# A helical minibinder against an IS110-like transposase domain

The target was a bacterial protein containing a transposase IS110-like N-terminal domain, and the sequence used may cover only one domain of it. The binding site combined a stretch near the N-terminus with helices and loops from much later in the chain.

Target sequence: MSKEISMKKSSRMSVIHPHAAGVDIGAEFHVVAVPPDADAAPVRTFQRFTADLHRMSDWLKTCHITTIAMESTGVYWLPAFEIPEAAGFNVILVNAREAKNVPGRKTDVNDAQWLQKLHSFGLLRASFRPEHDISVLRSYLR

Starting binder, 63 residues: SDDEAYRITQRELEAKLRRYRREGASEGQIYTAERFVKRLRELYENGDEAFRELLALALQYLQ

This is the structural model for those sequences.
């Protein structure tokens, strides 16, 4: 009872995600944004390889991130999804067309920062359910 | 005032949602418009400190 009651008195009592990050998945690197007050350099890039994704997850932990929204137009999202998920983050994949179809983004705000803001207010729909799609991949035993 | 800004912005969000539904916008576009309507009302009605930040985001979304 104690922690739940305490959290209802904070900004966490709203339906927003104050510890949300946004990730723009690229073919060679990923752009990652955390809340501006979570780190002095709230936008960073990470390469797509396994060691880089572990470093990304470690940094997100130092920023106290609990939930991540990712956007990808290709197939490079899977390791970027699975590694943070295994590290304990709640990860959703957002359809790239849906994220780009939210008008009004200022030109000095990159895709990762936009995703971070939209996710922080619960405005994004997951276009992928990890159990379903990952189950299909795991059944590669056919 | 926050009341006036809320009424105007919410009306525009609802109009955008109706237009999206009428014009066959994508599921994601409709979902986001619906969430804007719902979240703005929730923060406004609860007096949530995040209301003004969401209002600003909604105004950007409506541009």
């Amino acid at each position: 009872m104690s922690k739940e009651i305490s959290m209802k008195k904070s900004s966490r009592m709203s339906v927003i995600h104050p510890h949300a990050a946004g990730v723009d998945i690229g073919a060679e690197f990923h752009v990652v944004a955390v809340p501006p007050d979570a780190d002095a350099a709230p936008v960073r890039t990470f390469q797509r390889f396994t060691a880089d994704l572990h470093r990304m997850s470690d940094w997100l932990k130092t920023c106290h991130i609990t939930t991540i929204a990712m956007e990808s137009t290709g197939v490079y999202w899977l390791p970027a999804f699975e590694i943070p998920e295994a590290a304990g983050f709640n990860v959703i994949l957002v359809n790239a067309r849906e994220a780009k179809n939210v008008p009004g983004r200022k030109t000095d705000v990159n895709d990762a920062q936009w995703l971070q803001k939209l996710h922080s207010f619960g405005l994004l729909r997951a276009s992928f359910r990890p159990e379903h799609d990952i189950s299909v991949l795991r059944s590669y035993l056919r | 005032s926050d009341d006036e800004a809320y009424r105007i912005t919410q009306r525009e969000l609802e109009a955008k949602l109706r237009r999206y539904r009428r014009e066959g916008a994508s599921e994601g576009q409709i979902y986001t418009a619906e969430r804007f309507v719902k979240r703005l009302r929730e923060l406004y009605e609860n007096g949530d400190e995040a209301f003004r930040e969401l209002l600003a985001l909604a105004l950007q979304y409506l541009q």

The binder faced the target with its second and third helices. Helix 2 ran along the target segment from Phe121 to Arg125, while helix 3 lay against the target's Val102, Trp114 and Phe121. All structures and outcomes here were predicted by a model, and none was verified by experiment. Each step mutated the incumbent, the best design up to that point, and was compared with it.

## Helix 2 and the target loop around Leu123

Step 1 made the mutation R35W in helix 2, where Arg35 had hydrogen-bonded to the backbone of target Gly122 and rested against Leu123. Computed binding went down, and the starting design remained the incumbent. The model could not place the variant reliably. A rigid, bulky indole may have been hard to fit where a flexible arginine had reached the backbone.

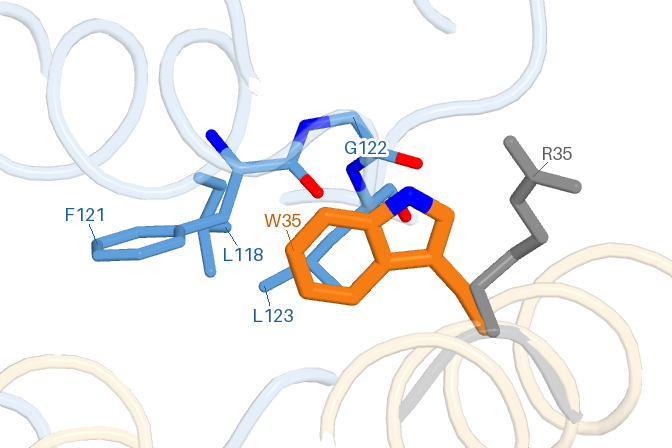
R35W overlaid on the earlier pose near target Gly122 and Leu123, with the old side chain gray, the new one orange and target residues blue. Each close-up shows one of several predicted models, with close polar atoms joined by dashes; the text counts only contacts that most of the models share.

Step 2 combined R39N and D48S. In helix 2, Arg39 had touched target Val15 and hydrogen-bonded to the backbone of Phe121, while the binder's loop residue Asp48 had only grazed target Ser14. Predicted binding was greatly improved, and both mutations were carried forward. Asn39 lay against target Ile16 and bonded to the backbones of Phe121 and Gly122, and Ser48 bonded to the backbone of target Ser14. Elsewhere, binder Thr32 gained a hydrogen bond to target Asn101, and binder Glu42 and Ala50 met target Ile16 and Phe121, respectively. Short polar side chains probably let the binder sit closer while satisfying exposed backbone groups, though neither mutation was tested alone.

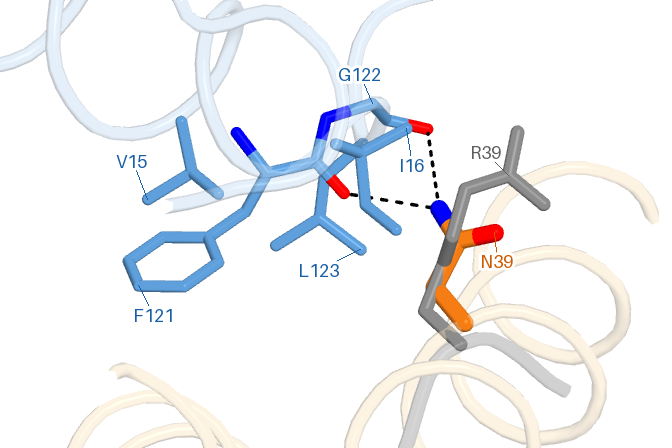
R39N beside target Val15, Ile16, Phe121 and Gly122.

Step 3 introduced E27A, Y31F and R35S along helix 2. Glu27 had formed a salt bridge with target Arg125, Tyr31 had covered target Leu124 and Arg125, and Arg35 had still engaged target Gly122 and Leu123. The variant came out ahead in the prediction and became the incumbent. Phe31 extended its contact to target Leu123, Ser35 kept that leucine but gave up the backbone bond, and Ala27 hardly reached target Arg125. Binder Leu57 lost contact with target Lys117. Better hydrophobic packing may have outweighed the lost polar interactions, but the credit belonged to the set as a whole.

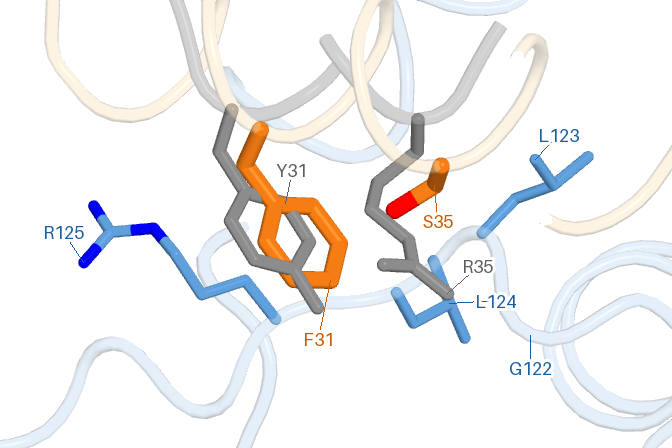
Y31F and R35S along the target loop from Gly122 to Arg125.

## The flanks near target Asn101 and Ser14

Step 4 paired Q29H in helix 2 with Q60V in helix 3. Gln29 had brushed target Asn101, and Gln60 had just reached target Pro103 and Gly104. The modelled interaction got much weaker, and the pair was dropped. No dependable pose emerged, and such light contacts did not explain so large a loss. Valine's poor helix propensity was one possible contributor.

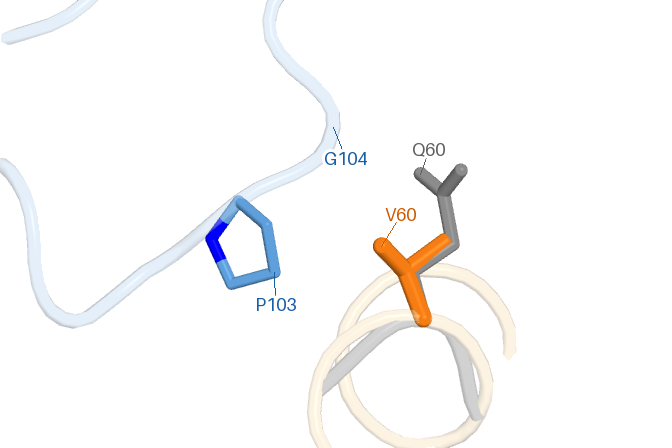
Q60V overlaid on the earlier pose, next to target Pro103 and Gly104.

In step 5, E49P replaced a loop glutamate that had skimmed target Ser11. Predicted binding was essentially unchanged, so the incumbent stayed. Pro49 made no consistent target contact, suggesting that the charge mattered little and that the loop could accept a more constrained backbone.

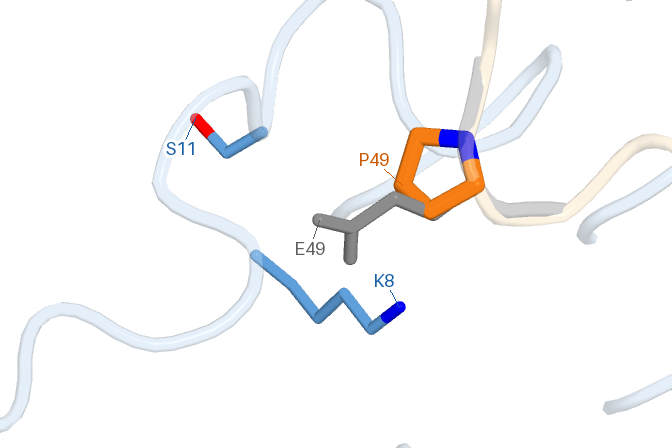
E49P near target Lys8 and Ser11.

Step 6 tested G28T in helix 2, where the backbone of Gly28 had hydrogen-bonded to target Asn101. This variant came out behind in the prediction and was set aside. Thr28 instead bonded to target Glu98 and Arg125 and pressed against Glu98. Binder Gln60 settled onto target Pro103 and Gly104, but binder Phe31 lost target Leu123. The added side chain probably shifted the helix, and the new hydrogen bonds did not appear to repay that cost.

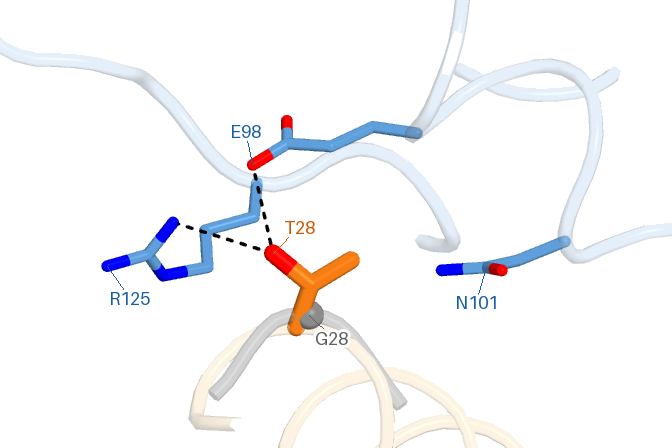
G28T among target Glu98, Asn101 and Arg125.

Step 7 made A50N in helix 3, where alanine had sat against target Ser14 and Phe121. Computed binding held level, and Ala50 was retained. Asn50 kept those contacts, reached target Val15 and bonded to the backbone of Ser14. Binder Glu42 picked up target Met13, while binder Glu53 stopped packing against target Lys117. The cost of removing water from an amide may have cancelled the gains.

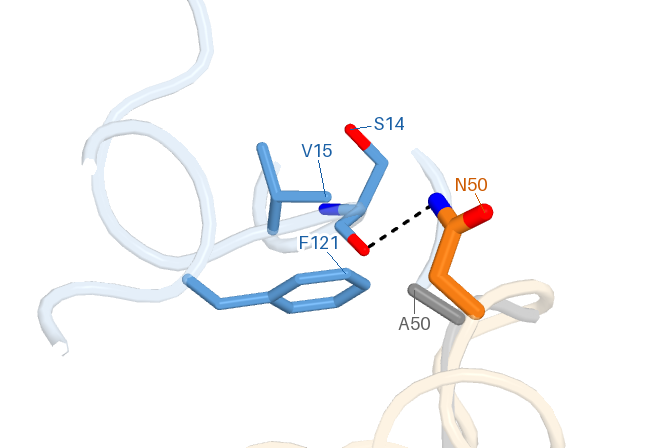
A50N with target Ser14, Val15 and Phe121.

## The binder face over target Phe121 to Arg125

Step 8 brought together F31I and N39V. Phe31 had spanned target Leu123, Leu124 and Arg125, and Asn39 had touched target Ile16 while bonding to the backbones of Phe121 and Gly122. Predicted binding was sharply reduced, and neither mutation was kept. The pose was too uncertain to assign contacts. Valine cannot make an amide's hydrogen bonds, and isoleucine lacks a broad aromatic face, so either change could have been responsible.

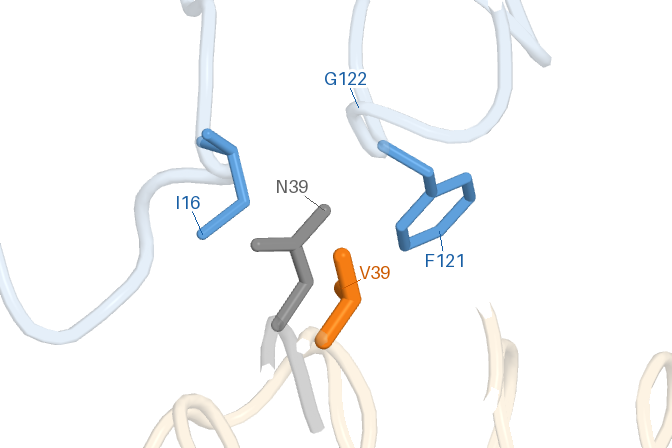
N39V beside target Ile16, Phe121 and Gly122.

Step 9 combined F31V, N46H and Y61W. Phe31 had covered target Leu123 through Arg125, Asn46 in helix 2 had lacked a regular partner, and Tyr61 in helix 3 had leaned on target Pro103. Computed binding went down steeply, leaving the incumbent in place. Val31 reached only target Arg125, His46 grazed target Arg12 and Met13, and Trp61 stayed on target Pro103. Binder Thr32 and Phe36 also lost their packing against target Asn101 and Val102, respectively. Reduced coverage by residue 31 was a plausible cause, although it was not isolated.

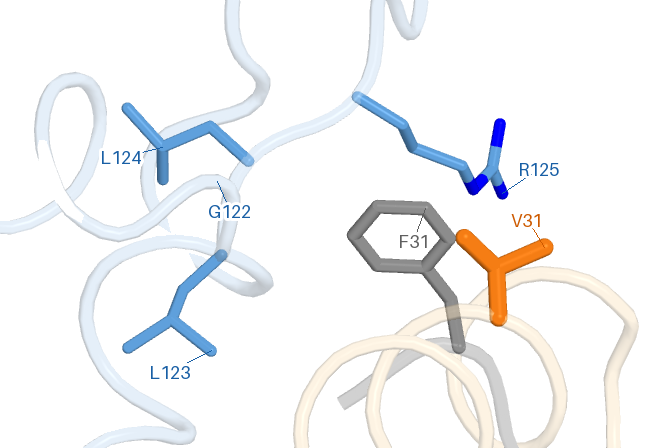
F31V against target Leu123, Leu124 and Arg125.

## Helix 3

Step 10 tried Q60E, at the glutamine that had lightly touched target Pro103 and Gly104. The modelled interaction was about as strong as before, and the mutation was not adopted. Glu60 rested on target Gly104. With a similar shape and no salt bridge for its charge, it probably offered nothing new.

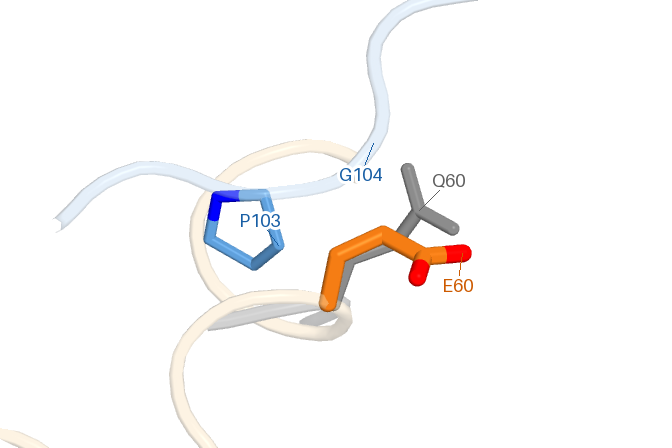
Q60E next to target Pro103 and Gly104.

Step 11 made L59Q, replacing a leucine that had no persistent contact with the target. Computed binding went up, and Gln59 joined the incumbent. The glutamine had no regular partner either, and binder Glu53 lost its packing against target Lys117, so the contacts did not explain the gain. An indirect effect on the binder's own fold or surface was possible.

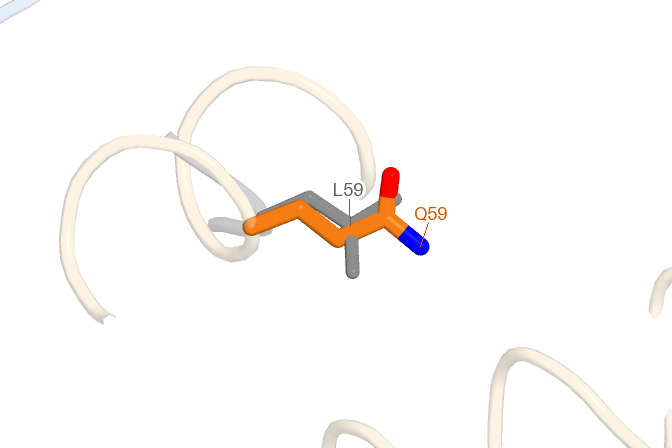
L59Q, with no target residue close enough to be drawn.

In step 12, A50S added a hydroxyl to the alanine that had lain against target Phe121. The prediction put the two designs about level, and alanine stayed. Ser50 kept the same contact. As with asparagine, the position seemed to tolerate a small polar group without profiting from it.

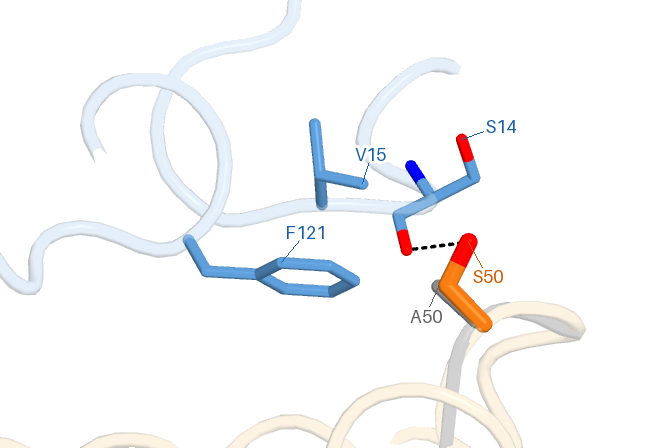
A50S near target Ser14, Val15 and Phe121.

Step 13 applied Q60E to the incumbent that now carried Gln59, in which Gln60 had still only skirted target Pro103 and Gly104. Predicted binding showed no real change, so glutamine was retained. Glu60 again met target Gly104, and the altered neighbour apparently made the charge no more useful.

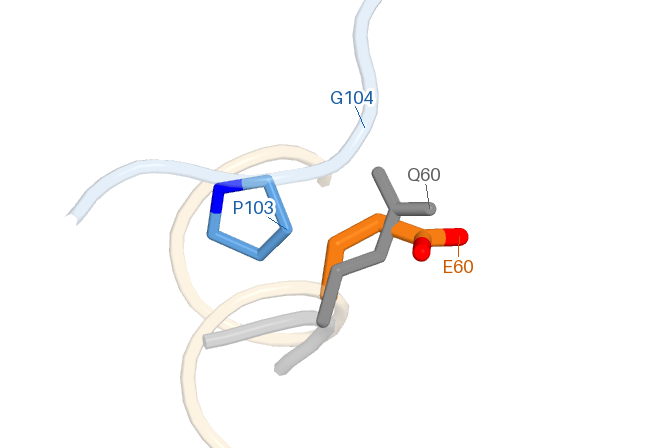
Q60E with target Pro103 and Gly104 alongside.

## Helix 2 and the adjoining binder loop

Step 14 joined the reversion S35R with L43H. Ser35 had touched target Leu123, and Leu43 had nestled among target Val15, Ile16 and Phe121. The variant fell far behind in the prediction and was discarded. Arg35 regained its bond to the backbone of target Gly122. His43 kept target Ile16 and Phe121 but traded Val15 for Ser14, bonding to its backbone. Meanwhile, binder Phe31 lost target Leu123, and binder Thr32 and Asn39 lost their hydrogen bonds to target Asn101 and Gly122, respectively. Arginine may have competed with Asn39 for the backbone, and histidine may have been too polar for the hydrophobic patch, but the effects could not be separated.

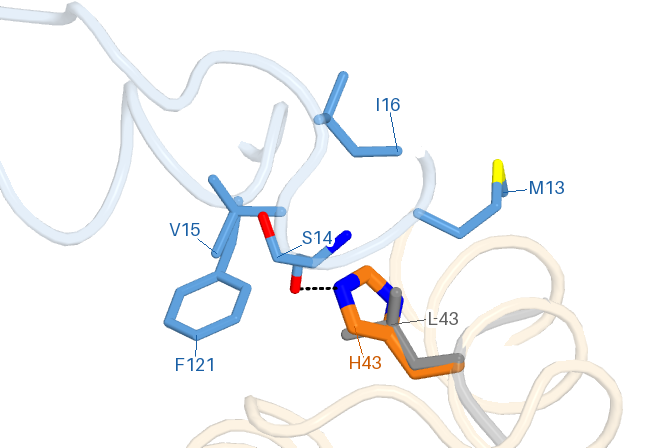
L43H among target Ser14, Val15, Ile16 and Phe121, with the old binder overlaid on the new pose.

Step 15 tested E49G, removing a loop side chain that had made glancing contact with target Ser11, Arg12 and Ser14. Computed binding stayed about the same, and the incumbent was kept. Gly49 had no lasting target contact. Since both flexible glycine and rigid proline were tolerated, this position probably contributed little.

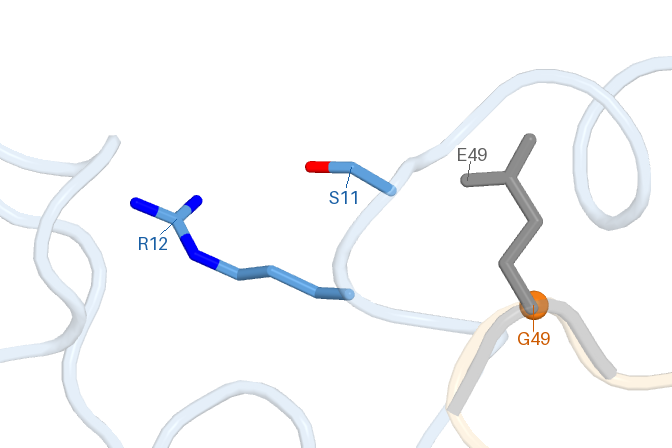
E49G near target Ser11 and Arg12.

Step 16 combined G28Q, F31Y and N39F. Gly28 had bonded through its backbone to target Asn101, Phe31 had lain across target Leu123 to Arg125, and Asn39 had engaged target Ile16 and the backbones of Phe121 and Gly122. The modelled interaction became far weaker, and the set was rejected. The variant found no reliable placement. Crowding at positions 28 and 39 and loss of the amide's hydrogen bonds were likely contributors, while the part played by tyrosine, present in the starting design, remained unclear.

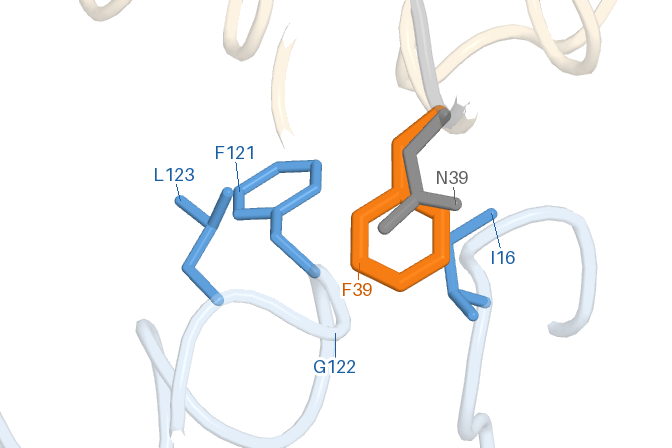
N39F overlaid on the earlier pose, beside target Ile16, Phe121, Gly122 and Leu123.

## The whole interface

The best design was the incumbent from step 11, carrying E27A, Y31F, R35S, R39N, D48S and L59Q. Its predicted binding was far better than that of the start, and its interface was modelled with confidence.

Final sequence: SDDEAYRITQRELEAKLRRYRREGASAGQIFTAESFVKNLRELYENGSEAFRELLALAQQYLQ

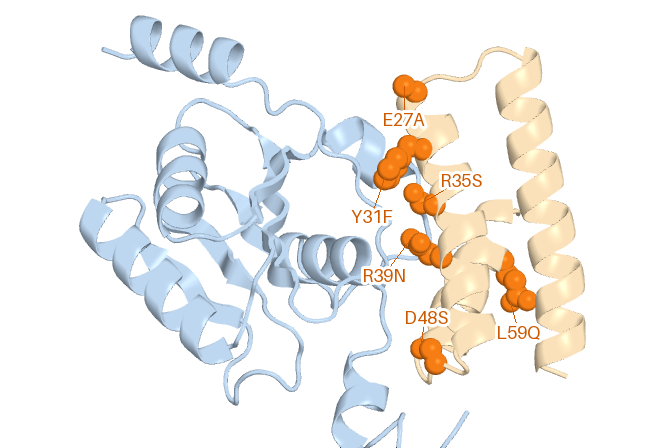
The final complex, with the target pale blue, the binder pale orange and side chains that differ from the start as orange spheres.

The predictions favored a binder that covered the target's hydrophobic residues and met its loop backbones with short polar side chains. Binder Leu43, Ala50, Leu54 and Leu57 surrounded target Phe121, as did Glu53, which also formed a salt bridge with target Lys117. Binder Phe31 and Phe36 supplied aromatic surfaces around target Leu123, and binder Tyr61 covered target Pro103. The preferred polar arrangement had binder Asn39 on the backbones of target Phe121 and Gly122, binder Ser48 on target Ser14, and binder Gly28 and Thr32 on target Asn101. A small serine at binder position 35 and, for unclear reasons, glutamine at 59 completed the design. Several of these positions were never varied, and most others changed only in combination.

The predictions disfavored replacing the binder's Gly28 or placing a bulky residue at 35. They also went against combinations containing branched aliphatic residues at 31, hydrophobic residues at 39, histidine at 43, or His29 together with Val60. Changes at 49, small polar residues at 50 and glutamate at 60 were tolerated without benefit. Extra hydrogen bonds brought no predicted gain when they came at the expense of the close fit along helix 2.